Antibody Fv substitutions against a Micromonosporaceae ATPase domain

The starting design is an antibody Fv modelled against a histidine kinase/HSP90-like ATPase domain-containing protein from Micromonosporaceae. Every structure and binding effect here is computed, and none is measured.

Target: MGPGYGVGERTATVALPTGPAAPGAARAEVSRLLITWGLTDPDWLGQVSVVVSELISNCVRHGGGCRGLTVEARGGDVTLTASDGSATLPRQRPHGGPDGGRGLWIIDEFADAWGARPTPGGKQVWVRLRAHPDQL

Starting design: VH: EVQLQESGPGLVKPSETLSLTCTVSGFSVSKYLMSWVRQPPGKGLEWLGVMSKSDMTGYNSVFKSRLTISKDNSKNQVSLKLSSVTAADTAVYYCARGQLGDRPGYYWGQGTLVTVSS VL: DIVLTQSPDSLAVSLGERATINCRASESLLEYNKNYLHWFQQKPGQPPKLLIYRASNRASGIPDRFSGSGSRTDFTLTISSLQAEDVAVYYCHQHRSFPWTFGGGTKVEIK

Binder residues carry H: or L: for the heavy or light chain, and target residues have no prefix. Numbering is sequential along each chain. The heavy loops surround the target helix bearing Trp105, Asp108 and Glu109, while the light loops reach Arg102 and Glu54. Each candidate is made from the template, the best design so far, and compared with it.

H:Leu100, in CDR-H3, rests against Trp105 and Glu109. If H:L100F went into the binder, would the complex be more or less stable? About equally stable, by prediction, so the template stays. The ring adds contacts with Arg102 and Ile106 and keeps the backbone hydrogen bond to Glu109. Extra bulk seems tolerated here but unrewarded.

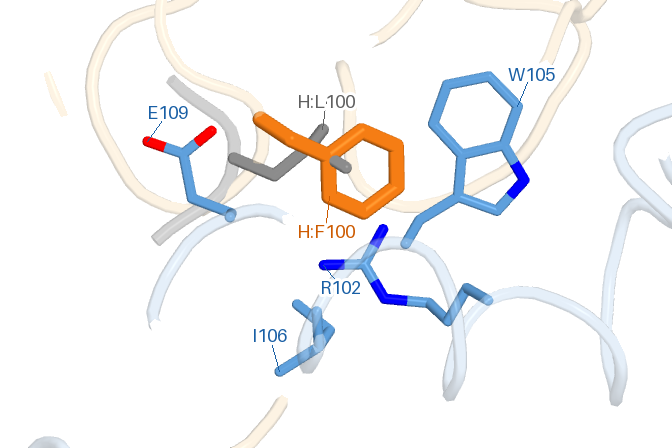
H:L100F beside Arg102, Trp105, Ile106 and Glu109, with the old side chain gray, the new one orange and the target's residues blue. Each close-up shows one of several predicted models, with close polar atoms joined by dashes; the description keeps to bonds found in a majority of the models.

H:Leu33, in CDR-H1, lies against Trp105, and H:Gly101, in CDR-H3, grazes Phe110. How does H:L33F/H:G101F look for binding? Promising: predicted binding improves, and this becomes the template. H:Phe33 spans Trp105 and Glu109, while H:Phe101 meets Ile106 and Glu109, hydrogen-bonding to the latter through its backbone. Fuller coverage of the helix probably helps, though neither substitution can be credited alone.

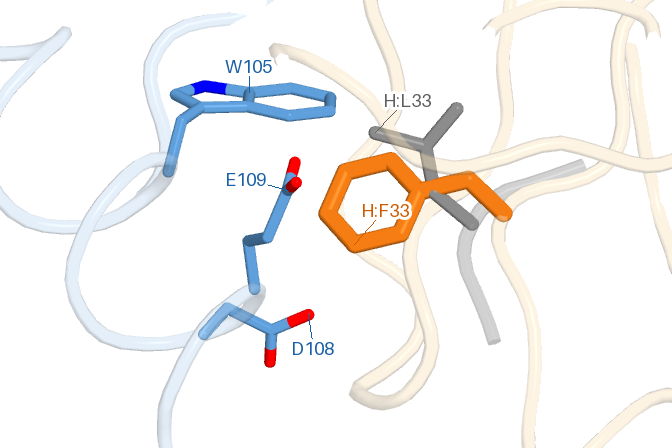
H:L33F with Trp105, Asp108 and Glu109.

L:Trp100, in CDR-L3, has no lasting contact with the target. Is L:W100D an upgrade over the template? No, it's a predicted sideways move and is not kept. The aspartate also stays clear of the target, which may be why so drastic a change matters so little.

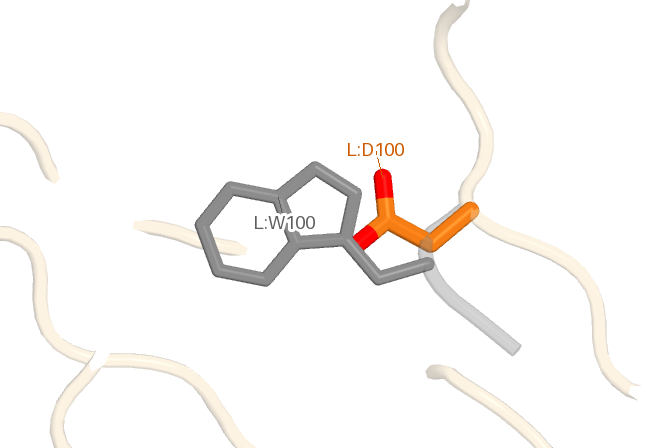
L:W100D, with no target residue near enough to draw.

H:Met56, in CDR-H2, touches Gln92, Leu104, Trp105, Asp108 and Trp114. H:Leu100 sits against Trp105 and Glu109, H:Phe101 against Ile106 and Glu109, and H:Asp102 skims Glu109. Does H:M56I/H:L100I/H:F101M/H:D102K make a weaker binder? Not weaker; stronger, in fact, as modelled, and all four enter the template. H:Ile56 holds Leu104, Trp105 and Trp114 and adds His95, while H:Ile100 turns to Arg102. H:Met101 extends to Val50 and Phe110. H:Lys102 hydrogen-bonds with Glu109 and forms a salt bridge with Asp134. Replacing an acid with a base near these acidic residues plausibly helps, as may the wider hydrophobic contact.

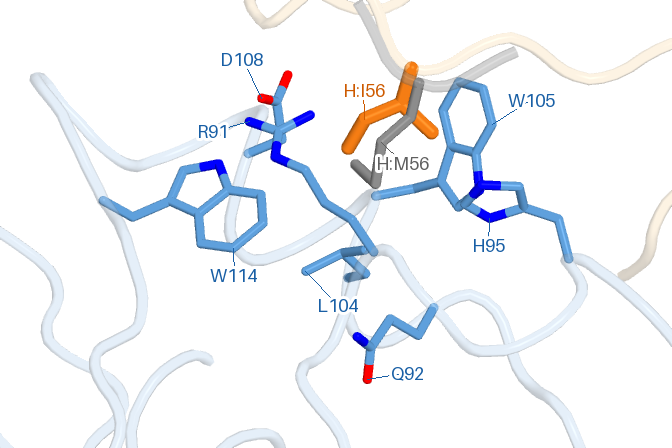
H:M56I among Arg91, Gln92, His95, Leu104, Trp105, Asp108 and Trp114.

H:Lys53, in CDR-H2, hydrogen-bonds to the backbone of Asp108, Glu109 and Ala111. H:Met101 nestles among Val50, Ile106, Glu109 and Phe110. Would H:K53H/H:M101R leave the complex more or less stable? Far less stable, the prediction says, and the template stands. No reliable bound arrangement emerges, so new contacts are unknown. Histidine may lack lysine's reach, and arginine would bring charge into a largely hydrophobic patch.

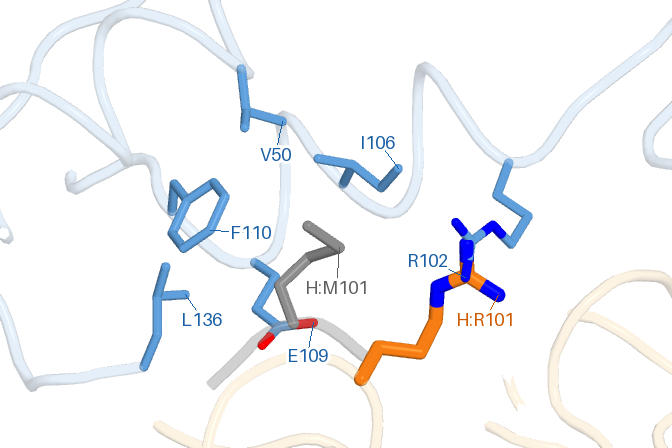
H:M101R laid onto the template's pose, near Val50, Ile106, Glu109 and Phe110.

L:Tyr36, in CDR-L1, leans on Arg102, and the backbone of L:His95, in CDR-L3, hydrogen-bonds to it. What is the outlook for L:Y36L/L:H95E? Poor; computed binding deteriorates, and the pair is dropped. Both new residues only brush Arg102, and the glutamate forms no salt bridge. H:Met101 and H:Lys102 also lose their backbone bonds to Glu109, suggesting that a looser hold on Arg102 unsettles CDR-H3.

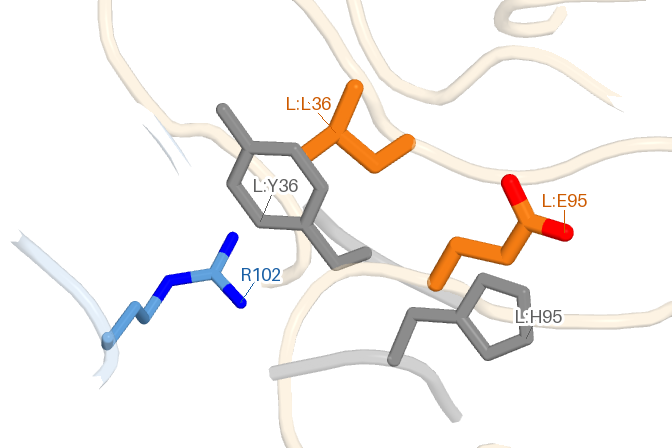
L:Y36L/L:H95E beside Arg102.

H:Ile56 contacts His95, Leu104, Trp105 and Trp114, and H:Arg103 just reaches Leu136. L:Tyr32, in CDR-L1, lies along Val50, Ser53 and Glu54 and hydrogen-bonds to Glu54, while L:Ser97 has no regular partner. Is H:I56V/H:R103Y/L:Y32L/L:S97H an upgrade? No, it's a large predicted downgrade and is set aside. H:Val56 keeps similar neighbors, H:Tyr103 finds none, and L:His97 bonds to the backbone of Asp99. However, L:Leu32 has no hydroxyl to offer Glu54, and H:Phe33 leaves Trp105 and Glu109. These losses probably outweigh the new bonds, including some to Arg102.

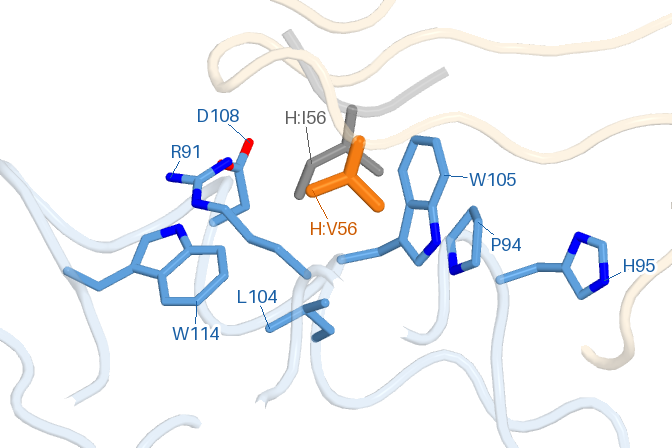
H:I56V with Pro94, His95, Leu104, Trp105 and Trp114.

H:Gly58, in CDR-H2, makes only glancing contact with Trp105. Might H:G58A weaken the binder? It is predicted to strengthen it instead, and joins the template. The alanine settles against His95 and Trp105, and L:Phe98 gains contact with Gly96. The added methyl group probably fills a small gap beside the tryptophan.

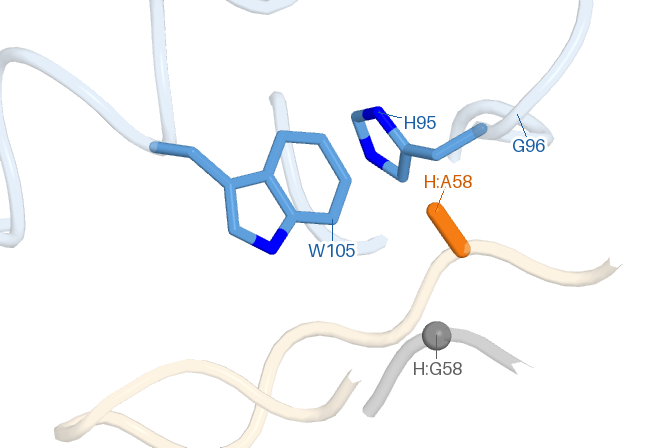
H:G58A with His95, Gly96 and Trp105.

H:Ser52, in CDR-H2, touches Trp105 and hydrogen-bonds to Asp108. With H:S52G, would the complex gain or lose stability? It is expected to be about equally stable, so serine stays. Glycine gives up the hydrogen bond, while H:Ile56 picks up contact with Asp108. The bond may be dispensable because neighboring residues also engage that aspartate.

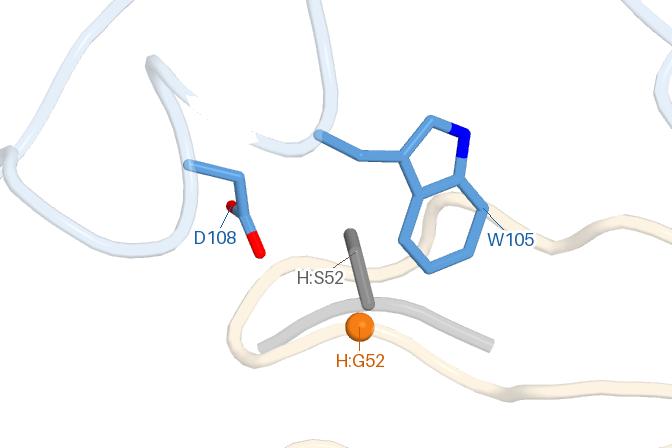
H:S52G beside Trp105 and Asp108.

H:Gly98 has no consistent target contact, and H:Met101 covers Val50, Ile106, Glu109 and Phe110. L:Glu31 forms a salt bridge with Arg102 but lies near the like-charged Glu54, and L:His95 bonds to Arg102 through its backbone. How does H:G98T/H:M101L/L:E31L/L:H95N look? Very poor; modelled binding deteriorates sharply, and the template is unchanged. H:Thr98 gains no partner, and H:Leu101 misses Val50 and Phe110. L:Leu31, L:Asn95 and even L:Tyr36 let go of Arg102. Losing both areas at once is the likely cause.

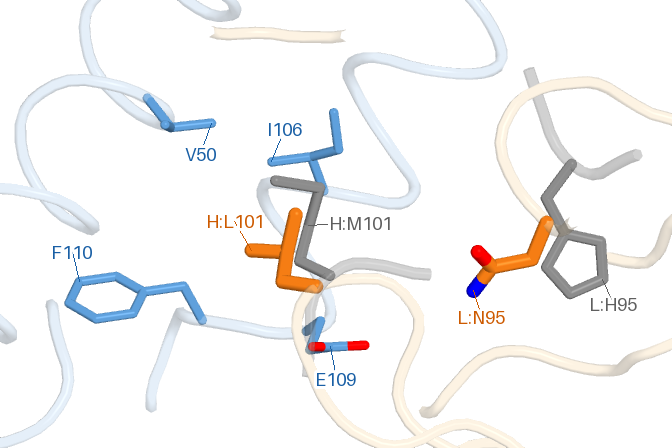
H:M101L/L:H95N with Val50, Ile106, Glu109 and Phe110.

H:Met101 still lies among Val50, Ile106, Glu109 and Phe110. Is H:M101F alone an upgrade? No, it's a downgrade in the prediction, and methionine stays. The ring keeps the hydrophobic neighbors and the backbone bond but no longer rests against Glu109. Although phenylalanine was part of an earlier gain over glycine, flexible methionine seems to fit this patch better.

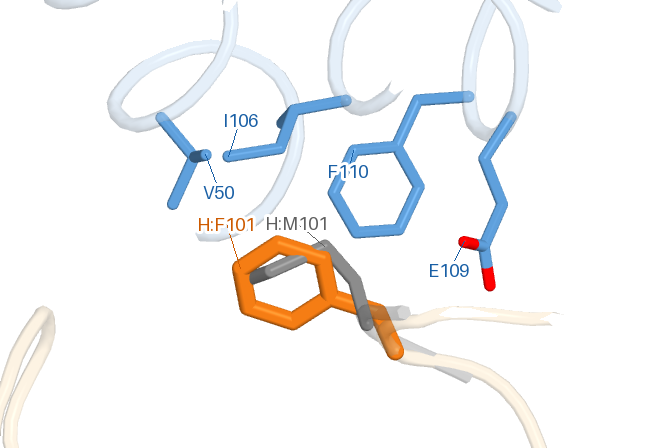
H:M101F with Val50, Ile106, Glu109 and Phe110.

H:Ile56 touches Arg91, Leu104, Trp105 and Trp114, H:Met101 occupies the Val50 and Phe110 patch, and L:Tyr32 bonds to Glu54. L:Phe98, in CDR-L3, lies over Gly96, Gly101, Arg102 and Trp105. Does H:I56R/H:M101W/L:Y32L/L:F98W make a weaker binder? Yes, a much weaker one by computation, and it is discarded. Without a trustworthy pose, the contacts cannot say why. Arginine near Arg91 could be repelled, the tryptophans could crowd their sites, and leucine cannot replace the tyrosine's hydrogen bond.

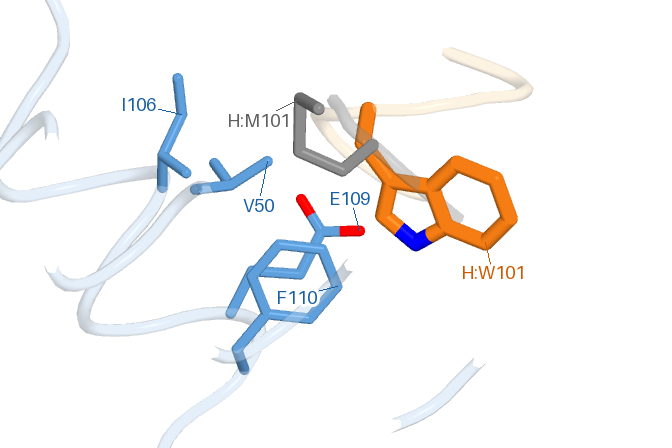
H:M101W laid onto the template's pose, near Val50, Ile106, Glu109 and Phe110.

L:Glu31 and L:His95 hold Arg102 by a salt bridge and a backbone bond, respectively. If only L:E31L/L:H95N went in, would the complex be more or less stable? Less stable, as predicted, so the template remains. L:Asn95 preserves the backbone bond, but L:Leu31 merely skims Arg102 and its surroundings. The lost salt bridge seems to outweigh any relief from Glu54. The drop is smaller than when H:G98T/H:M101L accompanied this pair, suggesting that one or both of those added harm.

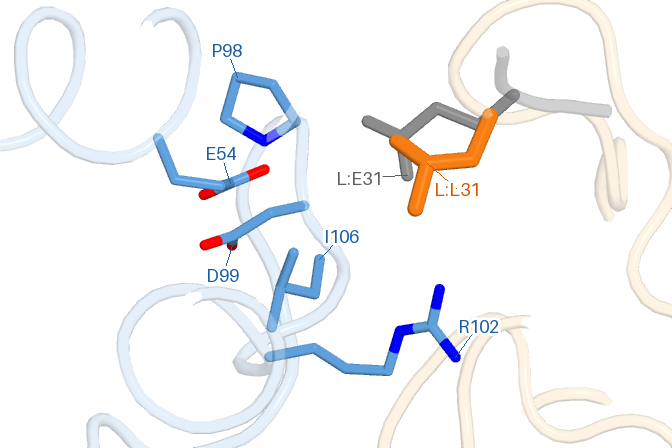
L:E31L with Glu54, Pro98, Asp99, Arg102 and Ile106.

In CDR-H2, H:Ser54 hydrogen-bonds with Arg91, Asp108 and Trp114, and H:Ile56 touches Arg91, Leu104, Trp105 and Trp114. H:Ala58 meets His95 and Trp105, and H:Tyr59 brushes His95 and Gly96. What are the prospects for H:S54H/H:I56V/H:A58L/H:Y59L? Very poor; predicted binding falls steeply, and none is kept. H:His54 bonds to Asp108 and Asp112 but loses Trp114, and H:Val56 loses Arg91 and Leu104. H:Leu58 keeps alanine's partners, while H:Leu59 reaches Pro94. The larger residues at H:54 and H:58 may strain a snug fit, but the contacts do not single out a cause.

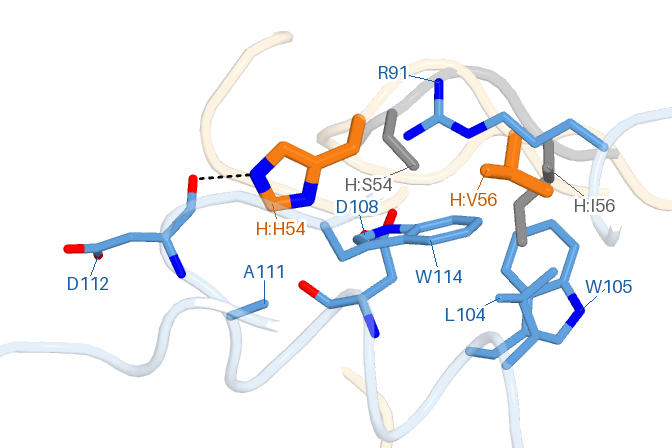
H:S54H/H:I56V with Arg91, Leu104, Trp105, Asp108, Asp112 and Trp114.

The best design carries H:L33F/H:M56I/H:G58A/H:L100I/H:G101M/H:D102K. It is predicted to bind far better than the start, with a confidently modelled interface.

Final design: VH: EVQLQESGPGLVKPSETLSLTCTVSGFSVSKYFMSWVRQPPGKGLEWLGVMSKSDITAYNSVFKSRLTISKDNSKNQVSLKLSSVTAADTAVYYCARGQIMKRPGYYWGQGTLVTVSS VL: DIVLTQSPDSLAVSLGERATINCRASESLLEYNKNYLHWFQQKPGQPPKLLIYRASNRASGIPDRFSGSGSRTDFTLTISSLQAEDVAVYYCHQHRSFPWTFGGGTKVEIK

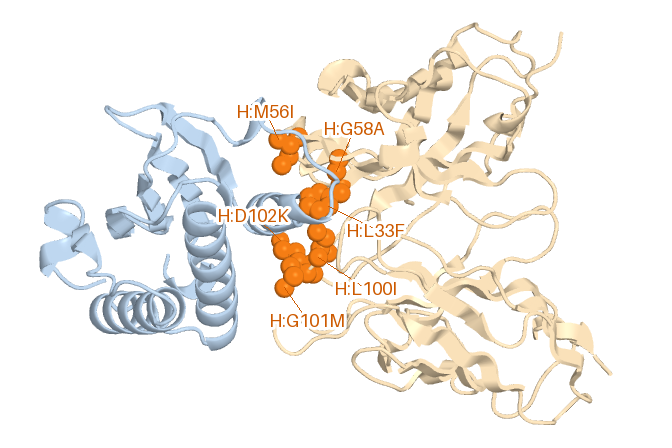
The whole final complex, with the target pale blue, the binder pale orange and side chains that differ from the start as orange spheres.

What does this target want from a binder? The predictions favor hydrophobic cover around Trp105, supplied by H:Phe33, H:Ile56, H:Ala58, H:Ile100 and L:Phe98, and a flexible, nonpolar H:Met101 against Val50, Ile106 and Phe110. They favor hydrogen bonds to Asp108 and Glu109 from H:Lys53, H:Ser54 and the CDR-H3 backbone, with lysine at H:102. On the light chain, they favor acidic L:Glu31 and aromatic L:Tyr36 beside Arg102, and the L:Tyr32 hydroxyl at Glu54.

They disfavor phenylalanine in place of H:Met101. Less certainly, since these changes came in groups, they disfavor arginine or tryptophan there, arginine or valine at H:56, and leucine at L:31, L:32 or L:36.